Scientist: Which surface of the target, a co-chaperone DjlA N-terminal domain-containing protein, does this antibody Fv cover?

Colleague: A mostly helical face with short loops, where charged side chains surround some nonpolar ones. All the structures and outcomes here are computational predictions, untested by experiment.

Scientist: The target sequence is: MFERLFPRRKPDPKPLPQPTPQLALGALLVRVALADRTYRAAEVGQIDRILAQTFGLKPIEAAKLRATCEALERHAPGTPEFAQILREEVPYEDRKALGDAMWSVALADGARDDDEEIQLLAIETALGLSDADMTAAREKALNAL

The starting heavy and light chains, each numbered sequentially, are: VH: QVQLQQSGAELVKPGASVKLSCKASGYTFTSYPMYWVKQRPGQGLEWIGEINPSSGSTNFNEKFKSKATLTVDKSSSTAYMQLSSLTSEDSAVYYCTREPAFDYWGQGTLVTVSA VL: DIQMTQSPASLSVSVGETVTITCRASENIHRYLAWYQQKQGKSPQLLVYATSYLFDGVPSRFSGSGSGTQYSLKINSLQSEDFGSYYCQHSYGGTITFGGGTKLEIK

A model of the two together, with the target as the first chain:
């Protein structure tokens, strides 16, 4: 049998992708999940469901998009840049729905964490949601525990 | 480049109404809730209410529900506040400001209510 | 309605000193708190949002902290450009209340 071992392909350095609204949303969802520095399977699953539902993706496509968002999140300097893209590109009512989605990631394992809550408050504030809508989203999510 | 340009000073009589404007530029007007804030001379800041420019939905400080009316004109990217039944207590500077976190404020409009 | 009690009402301090301004809410505001600076004759400017997040371009000598009903703004190594009035603002529950303000005068 004539099998040649292919040399391990050296990964090329990849340029950071330009943040689209899809990438900005995914990067913010990943950032919420990493708020306590632990990336849980329940949160990964919830991110993939949100991406699949929001963008009409198959599970493999959602997982690939999430992996790209993970790379973007690692290299981005902070939340304001992703939030600015969403404020400018996404209508208000859709950004309000994104706030609810972020709460669903933060609570995916049924646990409440102070680090995730304060980061979520900062992200929703940066998204430009009204204070009434941010408060309602928080109360709705916590009451459903 | 974000700018909130407010209308000029008003001198009005008690019992009258006044309509103040706040023209937005440098951003997508319908994407950001707009807020109105009152500051009497030498006093602190007081929230009046908010309007969502995309839906027209409003939320008011209870103190101002019968005093202020908030509207928008999407085509001109302009928010409006009408103050009715003016008294000397309504003499103040009025600001418009936006989400997020009130990062940009208008320059203020002085309203003076004088007999 | 949630009341905000801000203290002190005024301070007279020297360049280089450290200043702490406090706000107490009548109920838990869950860190829905911001800080603003207002120079004489100017509009307010955002310093801190979500209790402790510094707005872009604000010098790192400013910091916010707190939880529950008690919050503070700290200014380390005061500069001459820091004089003016400071206001806290809560926004929990969809209502907005400002503190009474703190006038900071530089000697």
């Amino acid at each position: 049998m004539f099998e040649r071992l292919f040399p391990r392909r050296k990964p090329d350095p990849k340029p950071l992708p330009q943040p689209t609204p899809q990438l900005a949303l995914g990067a913010l969802l990943v950032r919420v999940a990493l708020a306590d520095r632990t990336y849980r399977a329940a949160e990964v699953g919830q991110i993939d469901r949100i991406l699949a539902q929001t963008f009409g993706l198959k599970p493999i496509e959602a997982a690939k998009l999430r992996a790209t968002c993970e790379a973007l999140e690692r290299h981005a300097p902070g939340t304001p840049e992703f939030a600015q893209i969403l404020r400018e590109e996404v209508p208000y009512e859709d950004r309000k729905a994104l706030g609810d989605a972020m709460w669903s990631v933060a609570l995916a394992d049924g646990a409440r964490d102070d680090d995730e809550e304060i980061q979520l408050l900062a992200i929703e504030t940066a998204l430009g949601l009204s204070d009434a809508d941010m408060t309602a989203a928080r109360e709705k999510a916590l009451n459903a525990l | 480049q974000v700018q909130l340009q407010q209308s000029g000073a008003e001198l009005v009589k008690p019992g009258a109404s006044v309509k103040l404007s706040c023209k937005a530029s440098g951003y997508t007007f319908t994407s950001y809730p707009m807020y109105w804030v009152k500051q009497r001379p030498g006093q602190g800041l007081e929230w009046i209410g908010e309007i969502n420019p995309s839906s027209g939905s409003t939320n008011f400080n209870e103190k101002f529900k019968s005093k202020a009316t908030l509207t928008v004109d999407k085509s001109s990217s302009t928010a409006y506040m009408q103050l009715s039944s003016l008294t000397s207590e309504d003499s103040a500077v009025y600001y418009c400001t936006r989400e997020p976190a009130f990062d940009y404020w208008g320059q203020g409009t002085l309203v003076t209510v004088s007999a | 309605d949630i009341q905000m009690t801000q203290s002190p009402a005024s301070l007279s301090v020297s360049v280089g000193e450290t200043v702490t301004i406090t706000c107490r809410a009548s109920e838990n505001i869950h860190r829905y708190l911001a800080w603003y600076q207002q120079k004489q004759g100017k509009s307010p400017q955002l310093l801190v949002y979500a209790t402790s997040y510094l707005f872009d371009g604000v010098p790192s000598r400013f910091s916010g902290s707190g939880s529950g009903t008690q919050y503070s703004l700290k200014i380390n190594s005061l500069q001459s450009e820091d004089f003016g009035s400071y206001y806290c603002q809560h926004s929990y529950g969809g209502t907005i209340t400002f503190g009474g303000g703190t006038k900071l005068e530089i000697k």

What does light A50P do?

Colleague: The modelled interaction gets much weaker. Light Ala50, in CDR-L2, lies against target Leu121 and Ala122. The mutant has no reliable pose to inspect, but proline may distort the loop at this close fit. The starting design remains our reference.

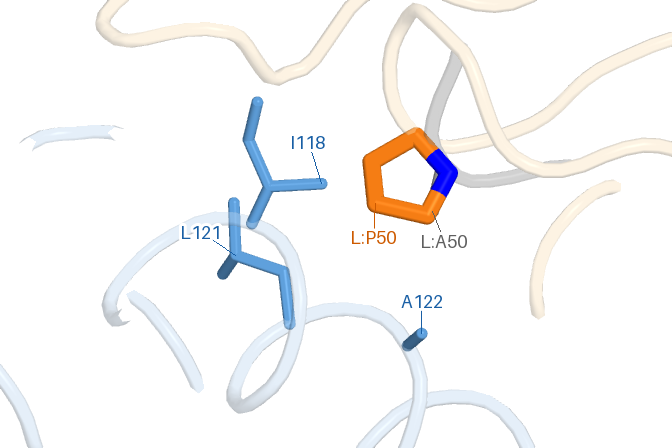
Light A50P near target Ile118, Leu121 and Ala122, with the old side chain gray, the new one orange and target residues blue. Throughout, dashed lines are the polar contacts of just the one model drawn; the text follows the consensus of the predictions, so the two can differ.

Scientist: What about light Y49L?

Colleague: That also greatly weakens the predicted interaction. Light Tyr49 is a framework residue resting on target Ala122 and Thr125. Leucine yields no dependable pose, perhaps because it cannot replace the ring's reach and flat face.

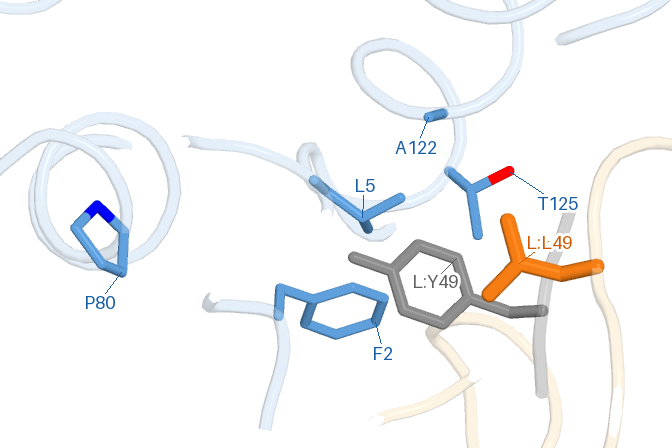
Light Y49L near target Ala122 and Thr125.

Scientist: And heavy E50N/E99M with light Y49Q/Y53L?

Colleague: Much weaker in the model, with no trustworthy pose. In the reference, heavy Glu50 in CDR-H2 grazes target Ser130, and heavy Glu99 in CDR-H3 lies along target Gly128, Leu129 and Ser130. Light Tyr49 and Tyr53 both cover target Ala122. Losing those rings could outweigh any relief from removing Glu99's charge near target Asp131, but the changes cannot be separated.

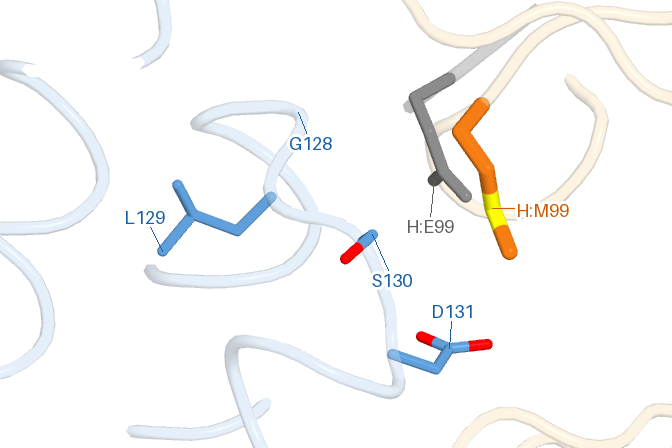
Heavy E99M beside target Gly128, Leu129, Ser130 and Asp131.

Scientist: How does heavy P100S fare?

Colleague: The modelled interaction weakens. Heavy Pro100, in CDR-H3, touches target Arg87 and Ala126. Serine instead meets target Ser130 and hydrogen-bonds to the Leu129 backbone. Heavy Glu99 gains a salt bridge to target Arg87 but leaves the Gly128 to Ser130 loop. The new polar contacts apparently do not repay the lost packing.

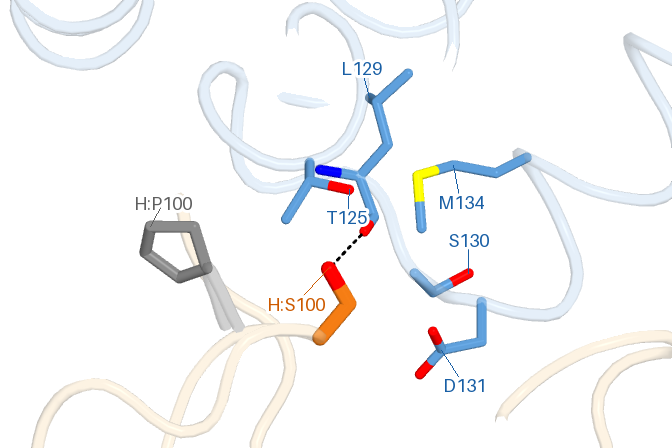
Heavy P100S near target Leu129 and Ser130, with the old binder laid onto the new pose.

Scientist: Take heavy Y35F/E50Y with light R31S/G94P.

Colleague: Predicted binding is far weaker. Light Arg31, in CDR-L1, normally leans on target Ile118. The others only brush the target: heavy Tyr35 at Ser130 and Asp131, heavy Glu50 at Ser130, and light Gly94 at Asp131, Ala132 and Thr135. Lost packing or a stiffened CDR-L3 might contribute, but no credible pose emerges and no single change can be blamed.

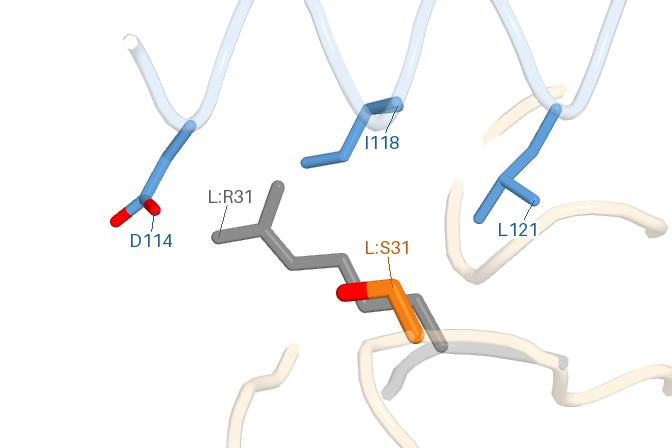
Light R31S near target Asp114, Ile118 and Leu121.

Scientist: What happens with light G93S?

Colleague: It gives a weaker modelled interaction. The backbone of light Gly93, in CDR-L3, hydrogen-bonds to target Thr135, whereas serine only skims that residue. Glycine probably permits a backbone shape that positions the bond.

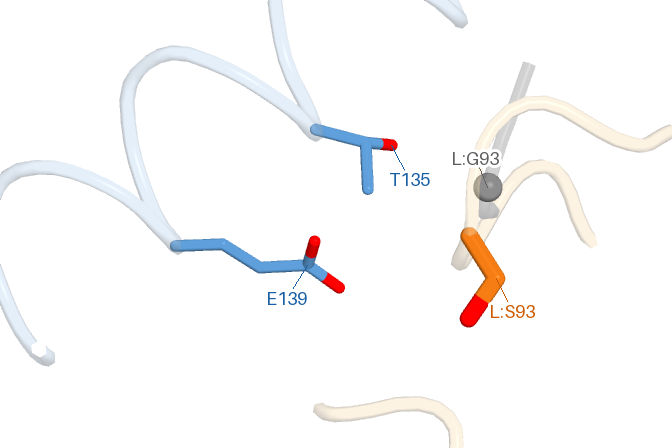
Light G93S beside target Thr135 and Glu139.

Scientist: And heavy S54T?

Colleague: The predicted interaction weakens sharply. Heavy Ser54, in CDR-H2, has just a glancing contact with target Tyr92, and the mutant has no reliable pose. The contacts don't explain so large an effect from one methyl group.

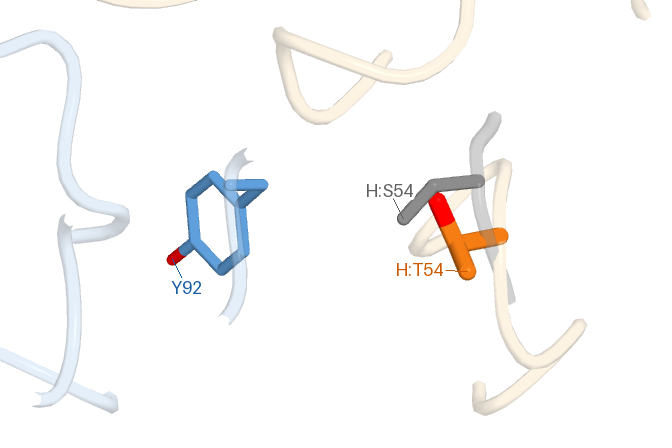
Heavy S54T beside target Tyr92.

Scientist: What does heavy N59H give?

Colleague: A weaker interaction in the model. At this CDR-H2 position, asparagine and histidine both scarcely reach target Ala132, so the contacts offer no reason.

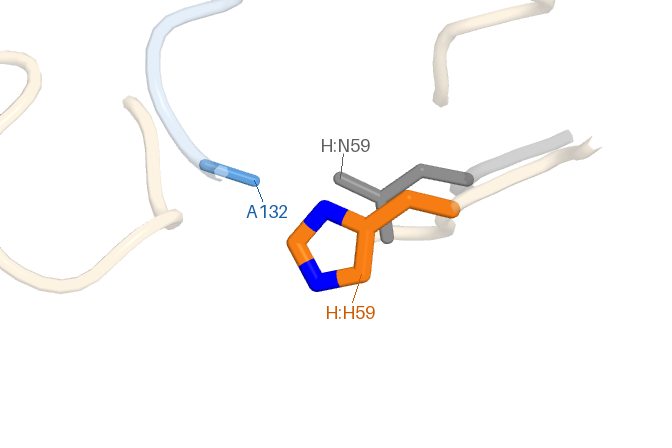
Heavy N59H beside target Ala132.

Scientist: How about light R31H?

Colleague: The modelled interaction gets stronger. Histidine keeps arginine's contact with target Ile118 and adds Asp114. Light Tyr53 also reaches target Gln119, although light Tyr32 loses packing against Met134. A compact, polar ring may suit this meeting of nonpolar and acidic side chains better than a long, flexible arginine. This mutant becomes the reference.

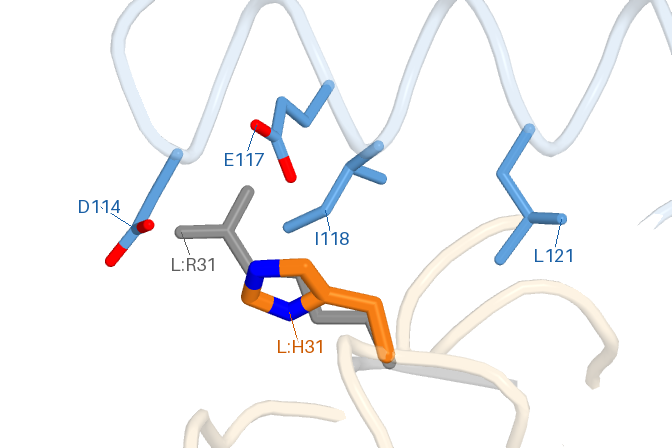
Light R31H near target Asp114, Glu117, Ile118 and Leu121.

Scientist: On that background, what does heavy P100Q do?

Colleague: It weakens the predicted interaction. In this reference, proline sits against target Arg87 and Thr125; glutamine lies against Ser130, Asp131 and Met134 instead. Light Tyr32 regains target Met134, but heavy Glu99 loses Leu129. Proline may be holding CDR-H3 in a shape that suits Glu99.

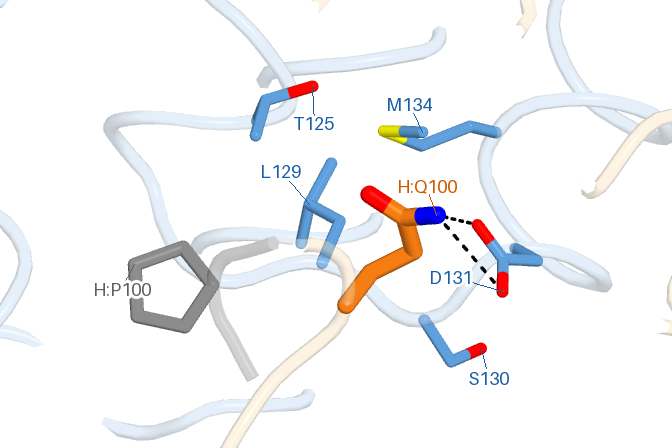
Heavy P100Q near target Ser130, Asp131 and Met134, with the old binder laid onto the new pose.

Scientist: And heavy P100T?

Colleague: Here too the modelled interaction is weaker. Threonine hydrogen-bonds to the backbone of target Leu129 and contacts Asp131 and Met134, and light Tyr32 again recovers Met134. But heavy Glu99 comes off target Gly128, Leu129 and Ser130. Every lone replacement of this proline costs Glu99 some packing, which suggests the positions are coupled.

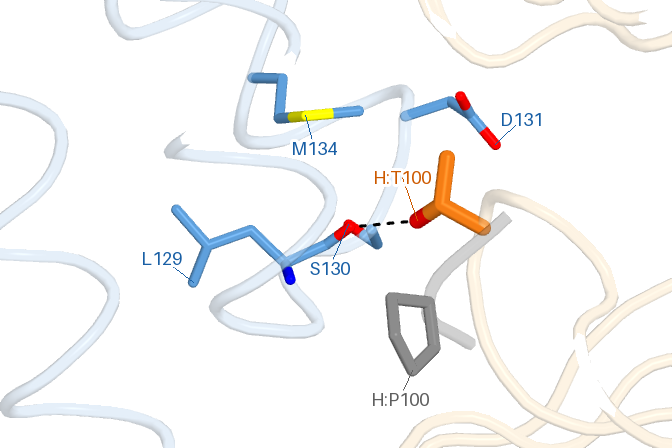
Heavy P100T near target Leu129, Asp131 and Met134, with the old binder laid onto the new pose.

Scientist: What comes of heavy S31R/S54D/E99D/P100T?

Colleague: A stronger predicted interaction. Heavy Ser31, in CDR-H1, made hydrogen bonds with target Arg87 and Arg95. Arginine there lies along target Arg87 and Glu88 and bonds to the Val90 backbone, despite the like charge of Arg95 nearby. Heavy Asp99 forms a salt bridge with target Arg87, where Glu99 had sat near the negative Asp131. Heavy Thr100 makes only faint contacts and Asp54 no lasting ones.

Elsewhere, heavy Pro33 loses target Tyr92 and Ser130, and light Tyr32 trades packing on Thr135 for Met134. Better charge pairing may explain the gain, but no change is isolated. All four enter the reference, including the threonine that was unfavorable alone.

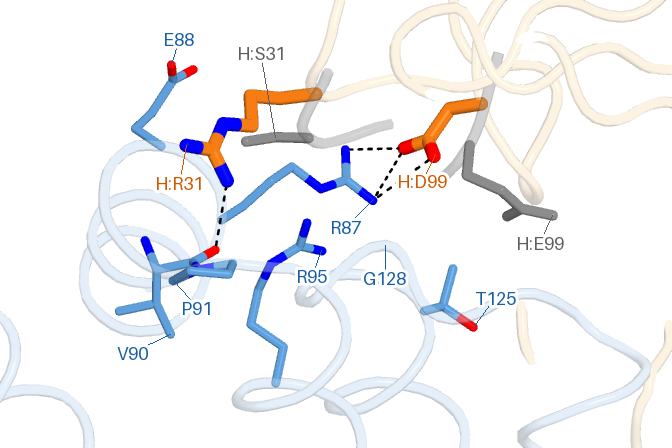
Heavy S31R/E99D near target Arg87, Glu88, Val90 and Arg95.

Scientist: What about light S91Y?

Colleague: Modelled binding gets weaker. Light Ser91, in CDR-L3, hydrogen-bonds to target Asp131. Tyrosine still touches Asp131 and adds Met134, but bonds to Thr125 instead. Heavy Arg31 swaps its bond to target Val90 for one to Arg95, heavy Tyr32 bonds to Glu88, and heavy Arg98 nears the similarly charged Arg87. The bulky ring seems to shift the fit while giving up a useful bond.

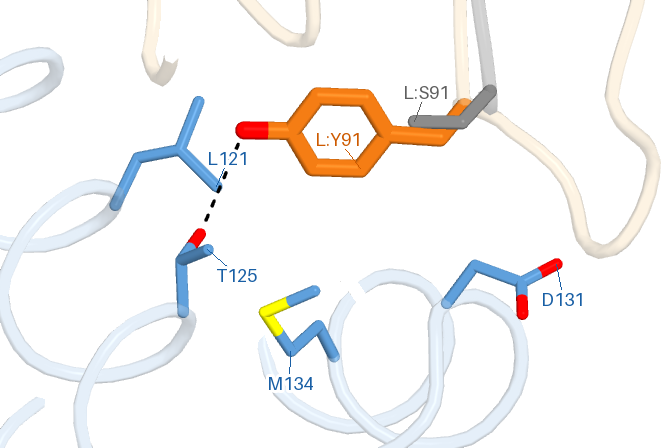
Light S91Y near target Thr125, Asp131 and Met134.

Scientist: And heavy Y32D/D99E with light S52P/D56I?

Colleague: The predicted interaction is much weaker. Heavy Tyr32, in CDR-H1, hydrogen-bonds to target Gln84 and lies against Arg87; aspartate replaces these contacts with salt bridges to Arg87 and Arg95. Heavy Glu99 retains the bridge to target Arg87, though heavy Arg98 approaches that same arginine.

In CDR-L2, position 52 only grazes target Ile118 and position 56 has no stable contact, before or after. Light His31 loses packing against target Asp114. The missing tyrosine or a strained CDR-L2 could be responsible; extra salt bridges do not ensure a better prediction.

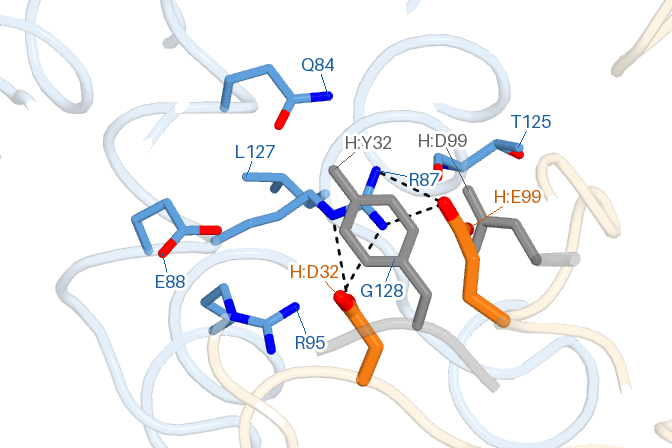
Heavy D99E/Y32D near target Gln84, Arg87 and Arg95.

Scientist: What does heavy P33Y do?

Colleague: It strengthens the modelled interaction. Heavy Pro33, in CDR-H1, has no persistent target contact in the reference. Tyrosine reaches target Tyr92 and Ser130, and heavy Thr100 gains a hydrogen bond to the Leu129 backbone. The larger ring plausibly fills space that opened when the proline lost those contacts. This change is kept.

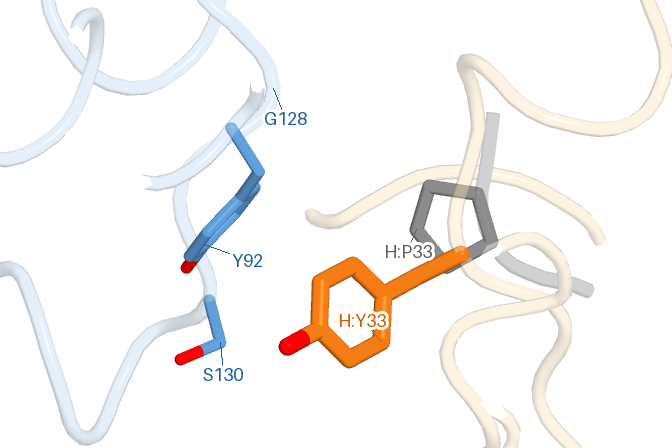
Heavy P33Y near target Tyr92, Gly128 and Ser130.

Scientist: Which design comes out best overall?

Colleague: That one, carrying heavy S31R/P33Y/S54D/E99D/P100T and light R31H. Its predicted interaction is far stronger than the starting design's, and the model is confident in the interface. Its sequences are: VH: QVQLQQSGAELVKPGASVKLSCKASGYTFTRYYMYWVKQRPGQGLEWIGEINPDSGSTNFNEKFKSKATLTVDKSSSTAYMQLSSLTSEDSAVYYCTRDTAFDYWGQGTLVTVSA VL: DIQMTQSPASLSVSVGETVTITCRASENIHHYLAWYQQKQGKSPQLLVYATSYLFDGVPSRFSGSGSGTQYSLKINSLQSEDFGSYYCQHSYGGTITFGGGTKLEIK

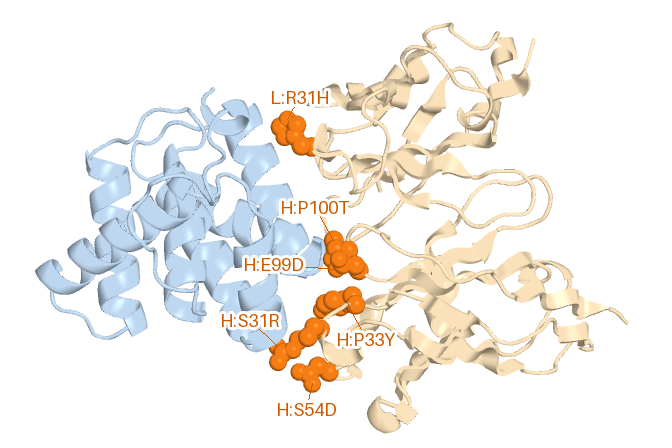
The whole final complex, with the target pale blue, the binder pale orange and side chains that differ from the start as orange spheres.

Scientist: So what does this target want from a binder?

Colleague: On the heavy chain, the predictions favor Tyr33 against target Tyr92 and Ser130. They also favor surrounding target Arg87 with Arg31, Tyr32 and an acidic Asp99, while Thr100 bonds to the Leu129 backbone. Arg31, Asp99 and Thr100 are supported only as a group, together with Asp54.

On the light chain, they favor His31 at target Asp114 and Ile118, and a small Ala50 with aromatic Tyr49 and Tyr53 around target Ala122. Small Ser91 and Gly93 supply hydrogen bonds to target Asp131 and Thr135. Light His30, Tyr32 and Tyr92, never varied, cover the stretch from target Met134 to Glu139.

The predictions disfavor proline at light 50, leucine at light 49, a bulky ring at light 91 and serine at light 93. They also argue against replacing heavy Pro100 alone and, for unclear reasons, against threonine at heavy 54 or histidine at heavy 59.